Side-chain swaps in a nanobody against a Desulfobacca DUF2007 protein

The starting design is a 121-residue nanobody (VHH) modelled against a mostly helical face of a DUF2007 domain-containing protein from Desulfobacca. All structures and binding effects here come from computation rather than measurement.

Target sequence: MNLDDAIVLETFTNYIAAEMTAGLLESEGVEARVVTDDGGGMYPSLRLTLGVRLMVYREDEARAREILAAMAEVPETDEAS

Starting nanobody: QVQLVESGGGLVQAGGSLRLSCTASGYKGPALYMAWYRQAPGKERELVAAIDIRGYTYYADSVKGRFTISRDNTKNTVSLQMDSLKPEDTAVYYCNAFLYIPESSRIEDFWGQGTQVTVSS

Predicted structure:
């Protein structure tokens, strides 16, 4: 992924959650990248301060958000609609 | 309002088993991600196991092969089966979930109050 063409979809404080969400998007055909701002491990505690960022291509933002929203819906009940 | 409620903690002898359970009450959709953390006295809270909505799992090296995380896809319930327990597993275990909140179009994280697990030698 070229990060110049990407936006921050969500920010996490948990690297594993960010990676799992990226995998979820990729399983639906949206390329995603997890980026940390910890200086390549020089300042590990800054990762908790600066966040773990989930990046997608700008053109994919709407689709990515739709995927996450759809997965969070209750598939067997229509009462939320 | 959303609450994460843990259960299943207690006292057990080394080599024994416990099953923890956690339910995200007040939330109708499936959680995108659920996890168990633990914190022993004098130590930092550490990630033990996690599972996402697809069923993909993560385990800390210290628990691989002994602990199994699972979730009920029709409920917001996550469980942690803990087998071959050791005194080193003694800690407060916390449930964590990342939930999509339609009103804000954001993912938010939630934490339970914790349940004590004590493993005696």
């Amino acid at each position: 992924m070229n990060l110049d063409d990407a936006i921050v979809l969500e920010t996490f404080t948990n690297y594993i959650a960010a990676e799992m969400t990226a995998g979820l998007l990729e399983s639906e055909g949206v390329e995603a990248r997890v980026v940390t701002d910890d200086g390549g491990g020089m300042y590990p505690s800054l990762r908790l301060t600066l966040g773990v960022r989930l990046m997608v291509y700008r053109e994919d933002e709407a689709r990515a958000r739709e995927i996450l929203a759809a997965m969070a819906e209750v598939p067997e009940t229509d009462e939320a609609s | 309002q959303v609450q994460l409620v843990e259960s299943g903690g207690g006292l057990v002898q080394a080599g024994g088993s416990l099953r923890l359970s956690c339910t995200a009450s007040g939330y109708k959709g499936p959680a995108l991600y659920m996890a168990w953390y633990r914190q022993a006295p004098g130590k930092e809270r550490e990630l033990v196991a996690a599972i996402d909505i697809r069923g993909y799992t993560y385990y800390a090296d210290s628990v691989k092969g002994r602990f199994t995380i699972s979730r009920d896809n029709t409920k917001n319930t996550v469980s942690l089966q803990m087998d071959s327990l050791k005194p080193e597993d003694t800690a407060v275990y916390y449930c964590n979930a990342f939930l999509y909140i339609p009103e804000s179009s954001r993912i938010e994280d939630f934490w339970g109050q914790g349940t004590q697990v004590t493993v005696s030698s």

Numbering runs sequentially along each chain, without an antibody scheme. The nanobody's CDR1, CDR2 and framework cover the target's Ile16, Ala17, Met20 and Leu24, and framework Tyr37 hydrogen-bonds to target Asn14. CDR3 reaches a strand carrying target Glu10 and Phe12, and a helix carrying Ala69 and Ala72. Every swap is in the nanobody, and each variant is compared with the baseline, the best design so far.

1. Tyr27 in CDR1 grazes target Ala72, and Ile53 in CDR2 rests on target Leu24 and Met71. Does swapping Tyr27 to Pro and Ile53 to Phe weaken binding? Prediction: yes, it does. No reliable pose emerges. Proline may distort CDR1, or phenylalanine may crowd its site.

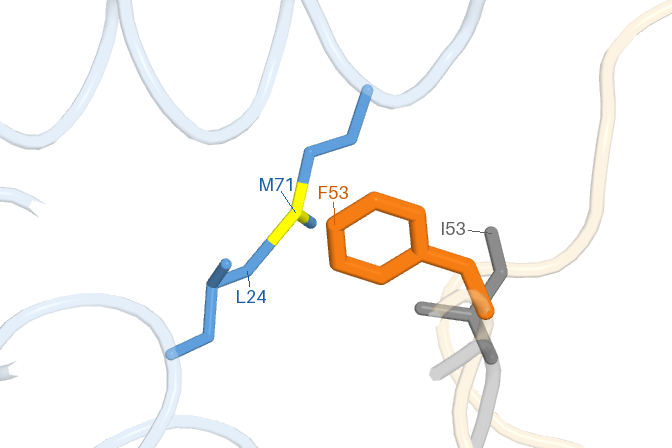
Ile53 to Phe beside target Leu24 and Met71, with the old side chain gray, the new one orange and target residues blue. The close-ups each come from a single predicted structure, whose polar contacts are dashed; the description keeps to bonds found in a majority of the models.

2. Gly29 in CDR1 skims target Ala72, Glu73 and Val74, while Ile107 in CDR3 lies against target Glu10. Is Gly29 to Tyr with Ile107 to Glu affinity-enhancing, affinity-reducing or affinity-neutral? Prediction: affinity-reducing. Tyr29 meets target Val74 and Pro75, but Glu107 brings negative charge close to Glu10, and repulsion may outweigh the added packing.

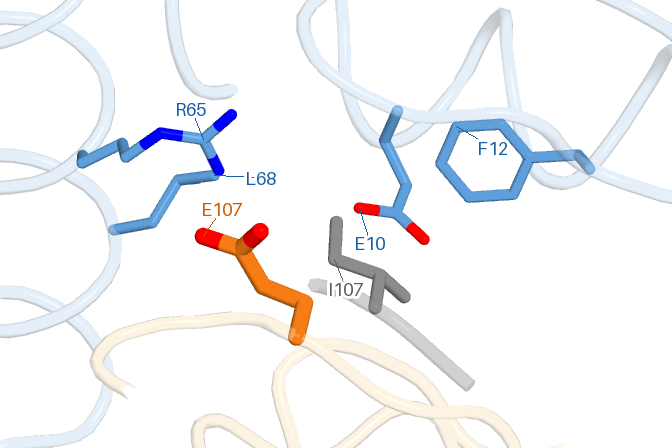
Ile107 to Glu, with target Glu10, Phe12, Arg65 and Leu68.

3. Ala50 in CDR2 sits against target Met20. What verdict would you give Ala50 to Gln? Prediction: unfavourable; binding goes down. The complex cannot be modelled with confidence. A longer, polar side chain probably fits poorly against this hydrophobic patch.

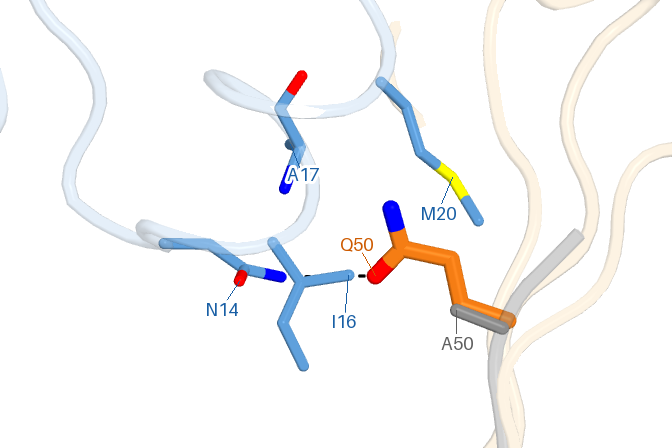
Ala50 to Gln, with target Asn14, Ile16, Ala17 and Met20.

4. Asp52 in CDR2 also leans on target Met20. Is Asp52 to Gly a neutral change for binding? Prediction: yes, about neutral, and the baseline stays. Gly52 hardly reaches Met20, binder Ala50 loses it, and binder Arg54 lets go of target Gly23. These contacts seem dispensable here.

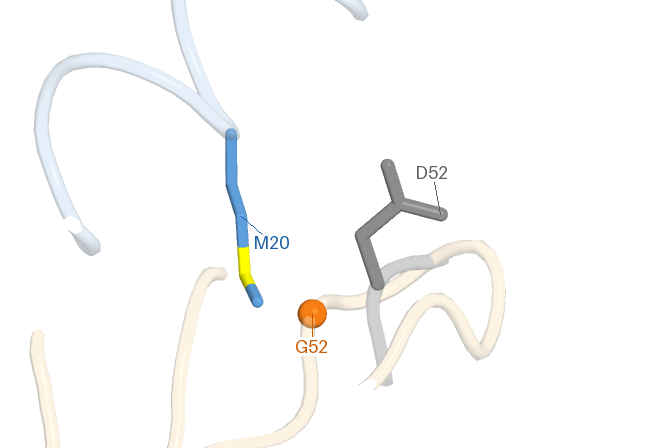
Asp52 to Gly beside target Met20.

5. Ile107 lies against the target's strand at Glu10. Would Ile107 to Asn be a gain or a loss for binding? Prediction: a loss. Asn107 hydrogen-bonds to Glu10 through backbone and side chain, while binder Phe98 loses target Ala17. With target Phe12 and Leu68 nearby, the new bonds may not repay the removal of a hydrophobic side chain.

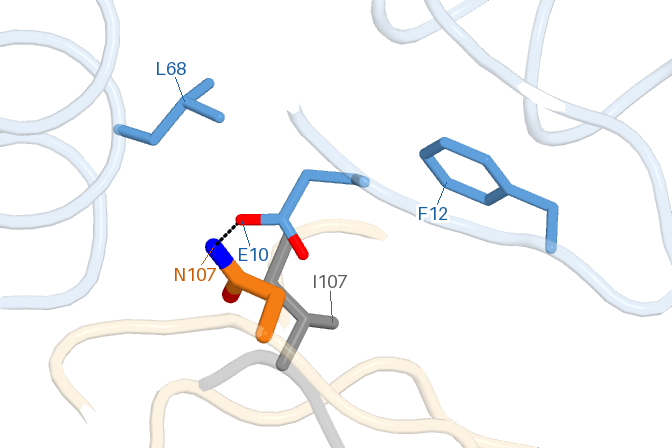
Ile107 to Asn, with target Glu10, Phe12 and Leu68.

6. Leu32 in CDR1 lightly brushes target Leu24, Leu68, Met71 and Ala72, and Asn96 in CDR3 makes no lasting contact. Does swapping Leu32 to Ser and Asn96 to Ser weaken binding? Prediction: yes, severely. The model finds no dependable pose. Serine may leave a hydrophobic hollow unfilled at 32, though Asn96 could matter for loop shape.

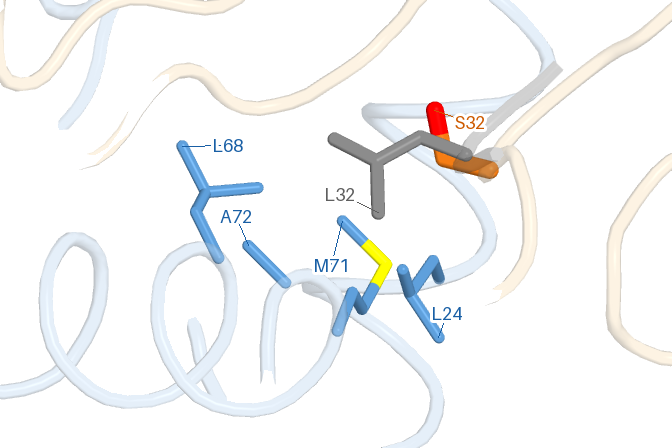
Leu32 to Ser, with target Leu24, Leu68, Met71 and Ala72.

7. Tyr58 in CDR2 covers target Ile16, and Tyr100 in CDR3 covers target Ala69 and Ala72. How would you categorise the effect on affinity of Tyr58 to Ser with Tyr100 to His? Prediction: affinity-reducing. Both new residues keep those partners, though binder Arg54 loses target Gly23. Smaller side chains probably bury less hydrophobic surface.

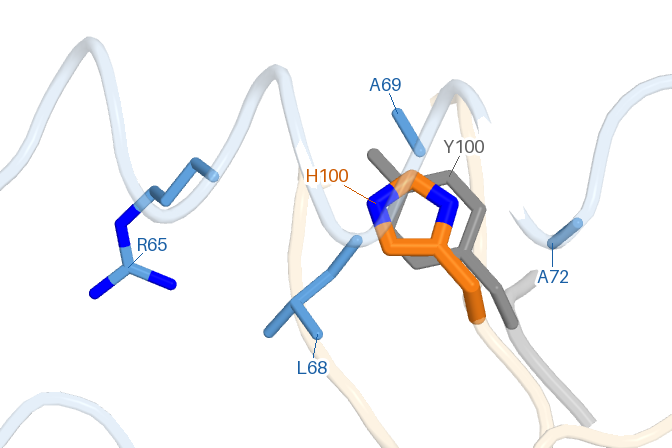
Tyr100 to His, with target Arg65, Leu68, Ala69 and Ala72.

8. Asp109 in CDR3 has no persistent contact with the target. What is your verdict on Asp109 to Glu? Prediction: favourable; binding goes up, and this becomes the baseline. Glu109 touches and hydrogen-bonds to target Thr13, and binder Tyr100 gains target Leu68. The extra methylene apparently gives the carboxylate enough reach.

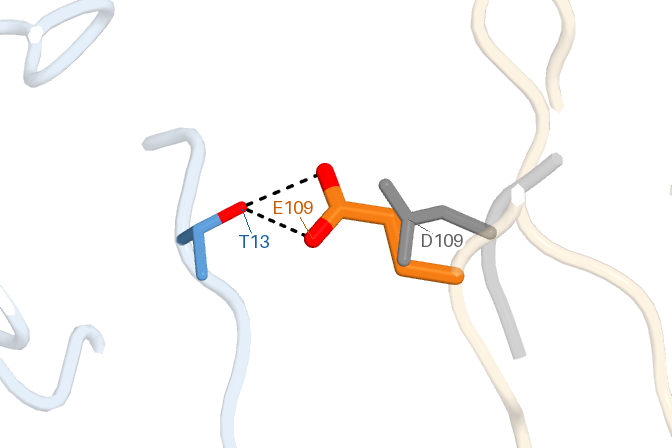
Asp109 to Glu beside target Thr13.

9. Tyr100 now rests on target Leu68, Ala69 and Ala72, while Ser105 in CDR3 only skims target Glu10 and Arg65. Is Tyr100 to Trp with Ser105 to Arg neutral for binding? Prediction: no, it is beneficial, and both swaps join the baseline. Trp100 extends the packing to Arg65, with which Arg105 forms a backbone hydrogen bond. The broad indole plausibly suits the flat surface left by the alanines, although either swap could be responsible.

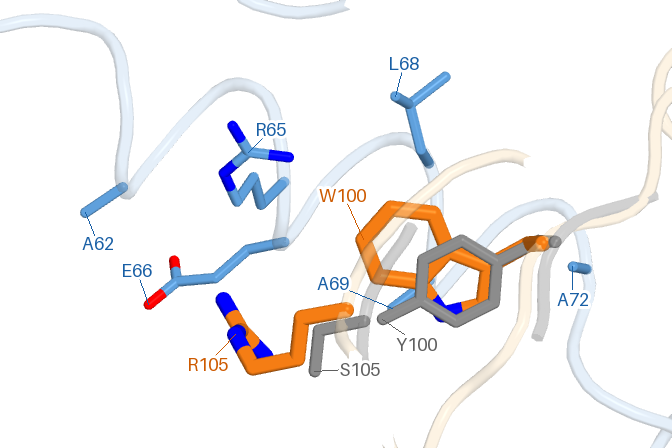
Tyr100 to Trp and Ser105 to Arg, with target Ala62, Arg65, Glu66, Leu68, Ala69 and Ala72.

10. Leu32 still loosely touches target Leu24, Leu68, Met71 and Ala72. Would Leu32 to Lys be a gain or a loss? Prediction: a large loss. Lys32 lies against Leu68 and hydrogen-bonds to its backbone, but burying a charge among hydrophobic residues probably costs much more. Even a lightly touching leucine can matter.

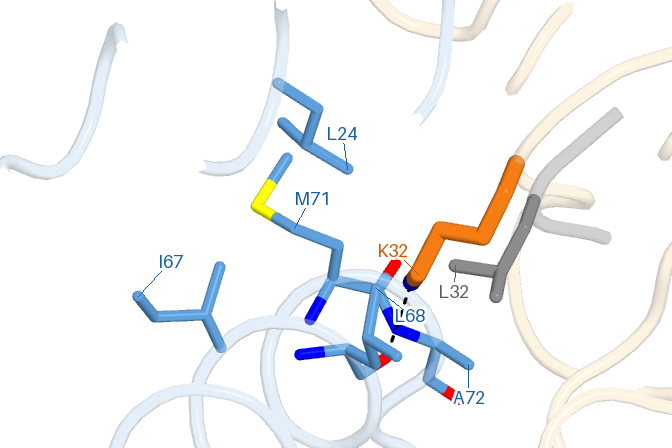
Leu32 to Lys, with target Leu24, Ile67, Leu68, Met71 and Ala72.

11. Trp100 spans target Arg65, Leu68, Ala69 and Ala72. Arg106 in CDR3 forms a salt bridge with target Glu10, close to the like charge of Arg65. Does swapping Trp100 to Ile and Arg106 to His weaken binding? Prediction: yes, greatly. Ile100 no longer reaches Arg65, and His106 offers Glu10 only a hydrogen bond. Lost ring surface and lost charge pairing may both contribute.

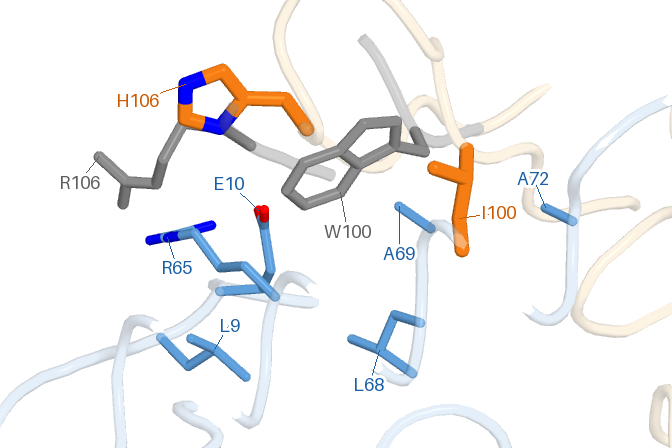
Trp100 to Ile and Arg106 to His, with target Leu9, Glu10, Arg65, Leu68, Ala69 and Ala72.

12. Tyr33 in CDR1 lies across target Ile16, Ala17 and Met20, and Asp52 also touches Met20. Is Tyr33 to Pro with Asp52 to Met affinity-enhancing, affinity-reducing or affinity-neutral? Prediction: strongly affinity-reducing. The pose becomes uncertain. Proline removes a central ring and may strain the backbone, but crowding by methionine cannot be excluded.

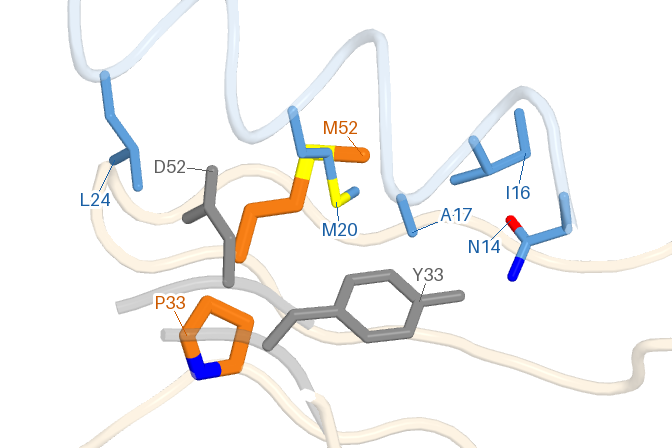
Tyr33 to Pro and Asp52 to Met, laid onto the baseline's pose, with target Asn14, Ile16, Ala17, Met20 and Leu24.

13. Gly29 grazes target Ala72 and Val74. Ile107 now has a backbone hydrogen bond to target Glu10 and nestles against Glu10, Phe12 and Leu68. What verdict would you give Gly29 to Leu with Ile107 to Arg? Prediction: very unfavourable; binding drops sharply. No trustworthy pose is found. Like glutamate and asparagine, arginine may be too polar for 107, and CDR1 may also miss glycine's flexibility.

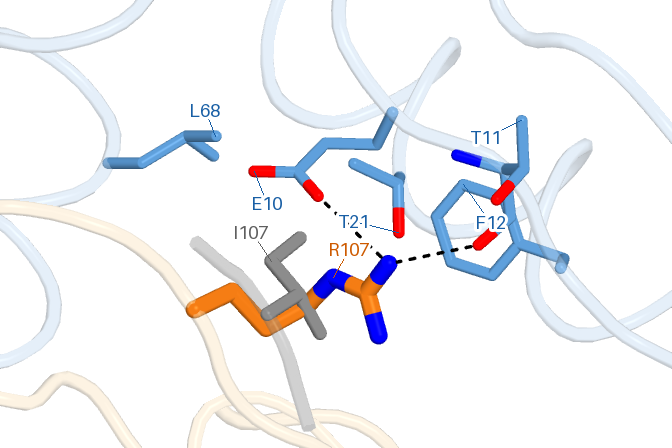
Ile107 to Arg, with target Glu10, Thr11, Phe12, Thr21 and Leu68.

14. Phe98 in CDR3 contacts target Phe12 and Ala17, and Arg105 has its backbone hydrogen bond with target Arg65. Is Phe98 to Leu with Arg105 to Pro a neutral change? Prediction: yes, roughly, so neither swap is adopted. Leu98 keeps only Phe12, and Pro105 scarcely meets Arg65. Binder Arg106 no longer sits near Arg65, and that relief from repulsion might offset the lost contacts.

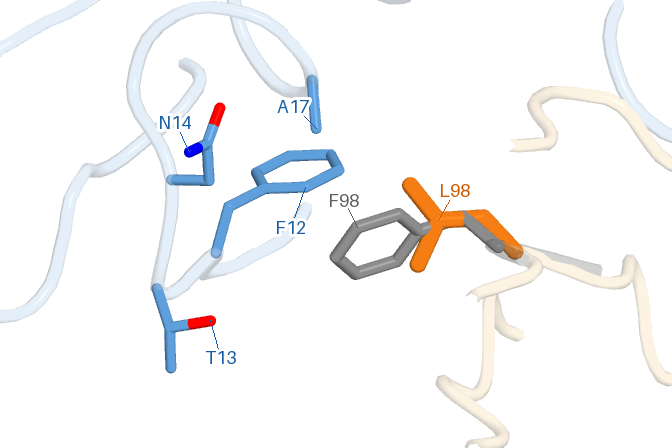
Phe98 to Leu, with target Phe12, Thr13, Asn14 and Ala17.

15. Gly29 skims target Ala72 and Val74, while Trp100 covers the target's helix from Arg65 to Ala72. Would Gly29 to Val with Trp100 to Thr be a gain or a loss? Prediction: a heavy loss. Val29 settles against Ala72, but Thr100 retains only Ala69. Uncovering the helix is a likely cause, though valine may share the blame.

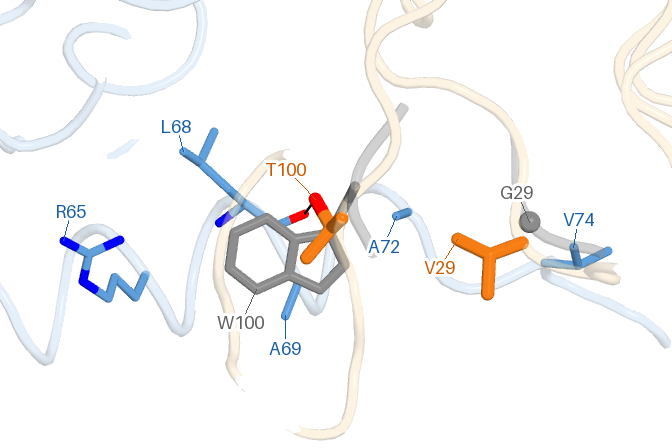
Trp100 to Thr and Gly29 to Val, with target Arg65, Leu68, Ala69, Ala72 and Val74.

16. Pro30 in CDR1 rests on target Ala72, and Phe98 on target Phe12 and Ala17. Does swapping Pro30 to Ala and Phe98 to Leu weaken binding? Prediction: no, it strengthens it, and both swaps enter the baseline. Ala30 forms a backbone-to-backbone hydrogen bond with Ala72, and binder Leu32 closes onto target Leu24, Leu68 and Ala72. Leu98 keeps Phe12, while binder Glu109 loses target Thr13. Alanine's backbone NH, which proline lacks, may explain the gain, but neither swap is tested alone.

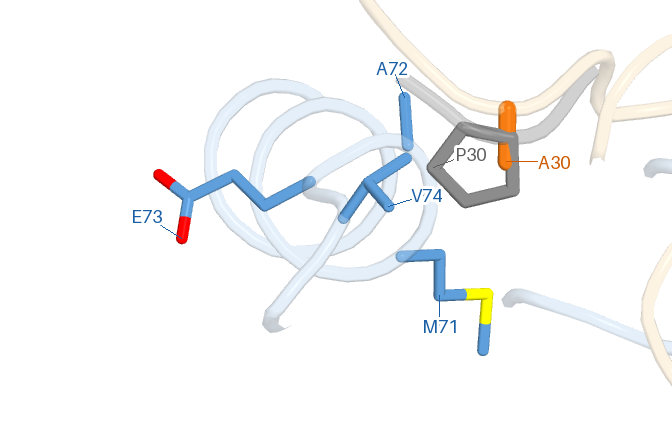
Pro30 to Ala, with target Met71, Ala72, Glu73 and Val74.

17. Leu98 touches target Phe12. How would you categorise the effect on affinity of Leu98 to Tyr? Prediction: about affinity-neutral, so leucine stays. Tyr98 adds target Ala17 and hydrogen-bonds to the backbone and side chain of target Thr13, and binder Glu109 regains its bond to Thr13. The contacts do not explain why this brings no benefit.

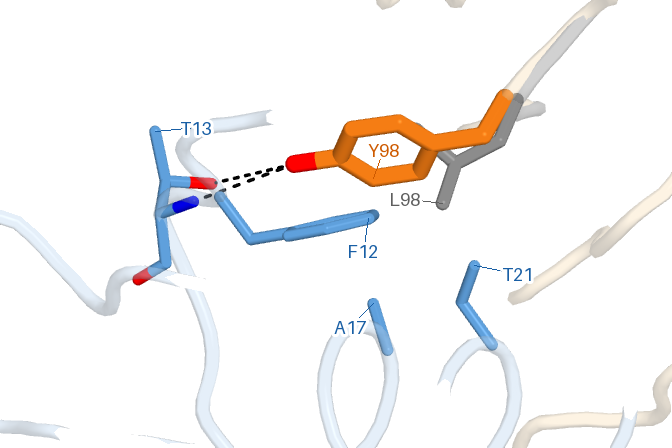
Leu98 to Tyr, with target Phe12, Thr13, Ala17 and Thr21.

The best design is variant 16, which carries Pro30 to Ala, Phe98 to Leu, Tyr100 to Trp, Ser105 to Arg and Asp109 to Glu. It is predicted to bind far better than the start, with a confidently modelled interface.

Final nanobody: QVQLVESGGGLVQAGGSLRLSCTASGYKGAALYMAWYRQAPGKERELVAAIDIRGYTYYADSVKGRFTISRDNTKNTVSLQMDSLKPEDTAVYYCNALLWIPESRRIEEFWGQGTQVTVSS

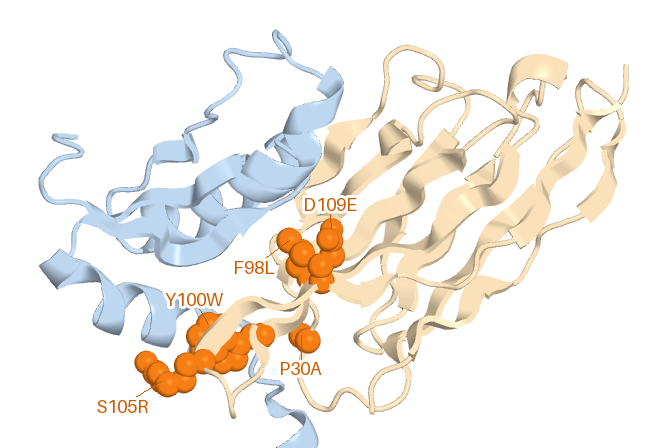
The final complex, with the target pale blue, the nanobody pale orange and the side chains that differ from the start as orange spheres.

Against this target, the predictions favour hydrophobic cover of the helices, edged with hydrogen bonds. The nanobody's Leu32 and Ile53 sit at target Leu24, its Tyr33 and small Ala50 at Met20, and its Leu47 and Tyr58 at Ile16. A large aromatic at binder position 100, best tryptophan, appears to suit the target's stretch from Arg65 to Ala72. At target Glu10, the favoured arrangement is a positive Arg106 beside a hydrophobic Ile107. Binder Ala30 and Arg105 add backbone hydrogen bonds, and position 98 accepts leucine or an aromatic ring against target Phe12. Glutamate at binder position 109 is favoured over aspartate, although its contact with target Thr13 does not persist.

The predictions argue against polar or charged side chains at binder positions 32 and 107, glutamine at 50 and smaller residues at 100. Replacing Gly29, or putting proline at 27 or 33, also looks risky, though those swaps appear only in pairs. An added hydrogen bond does not appear to compensate for giving up a well-placed hydrophobic side chain.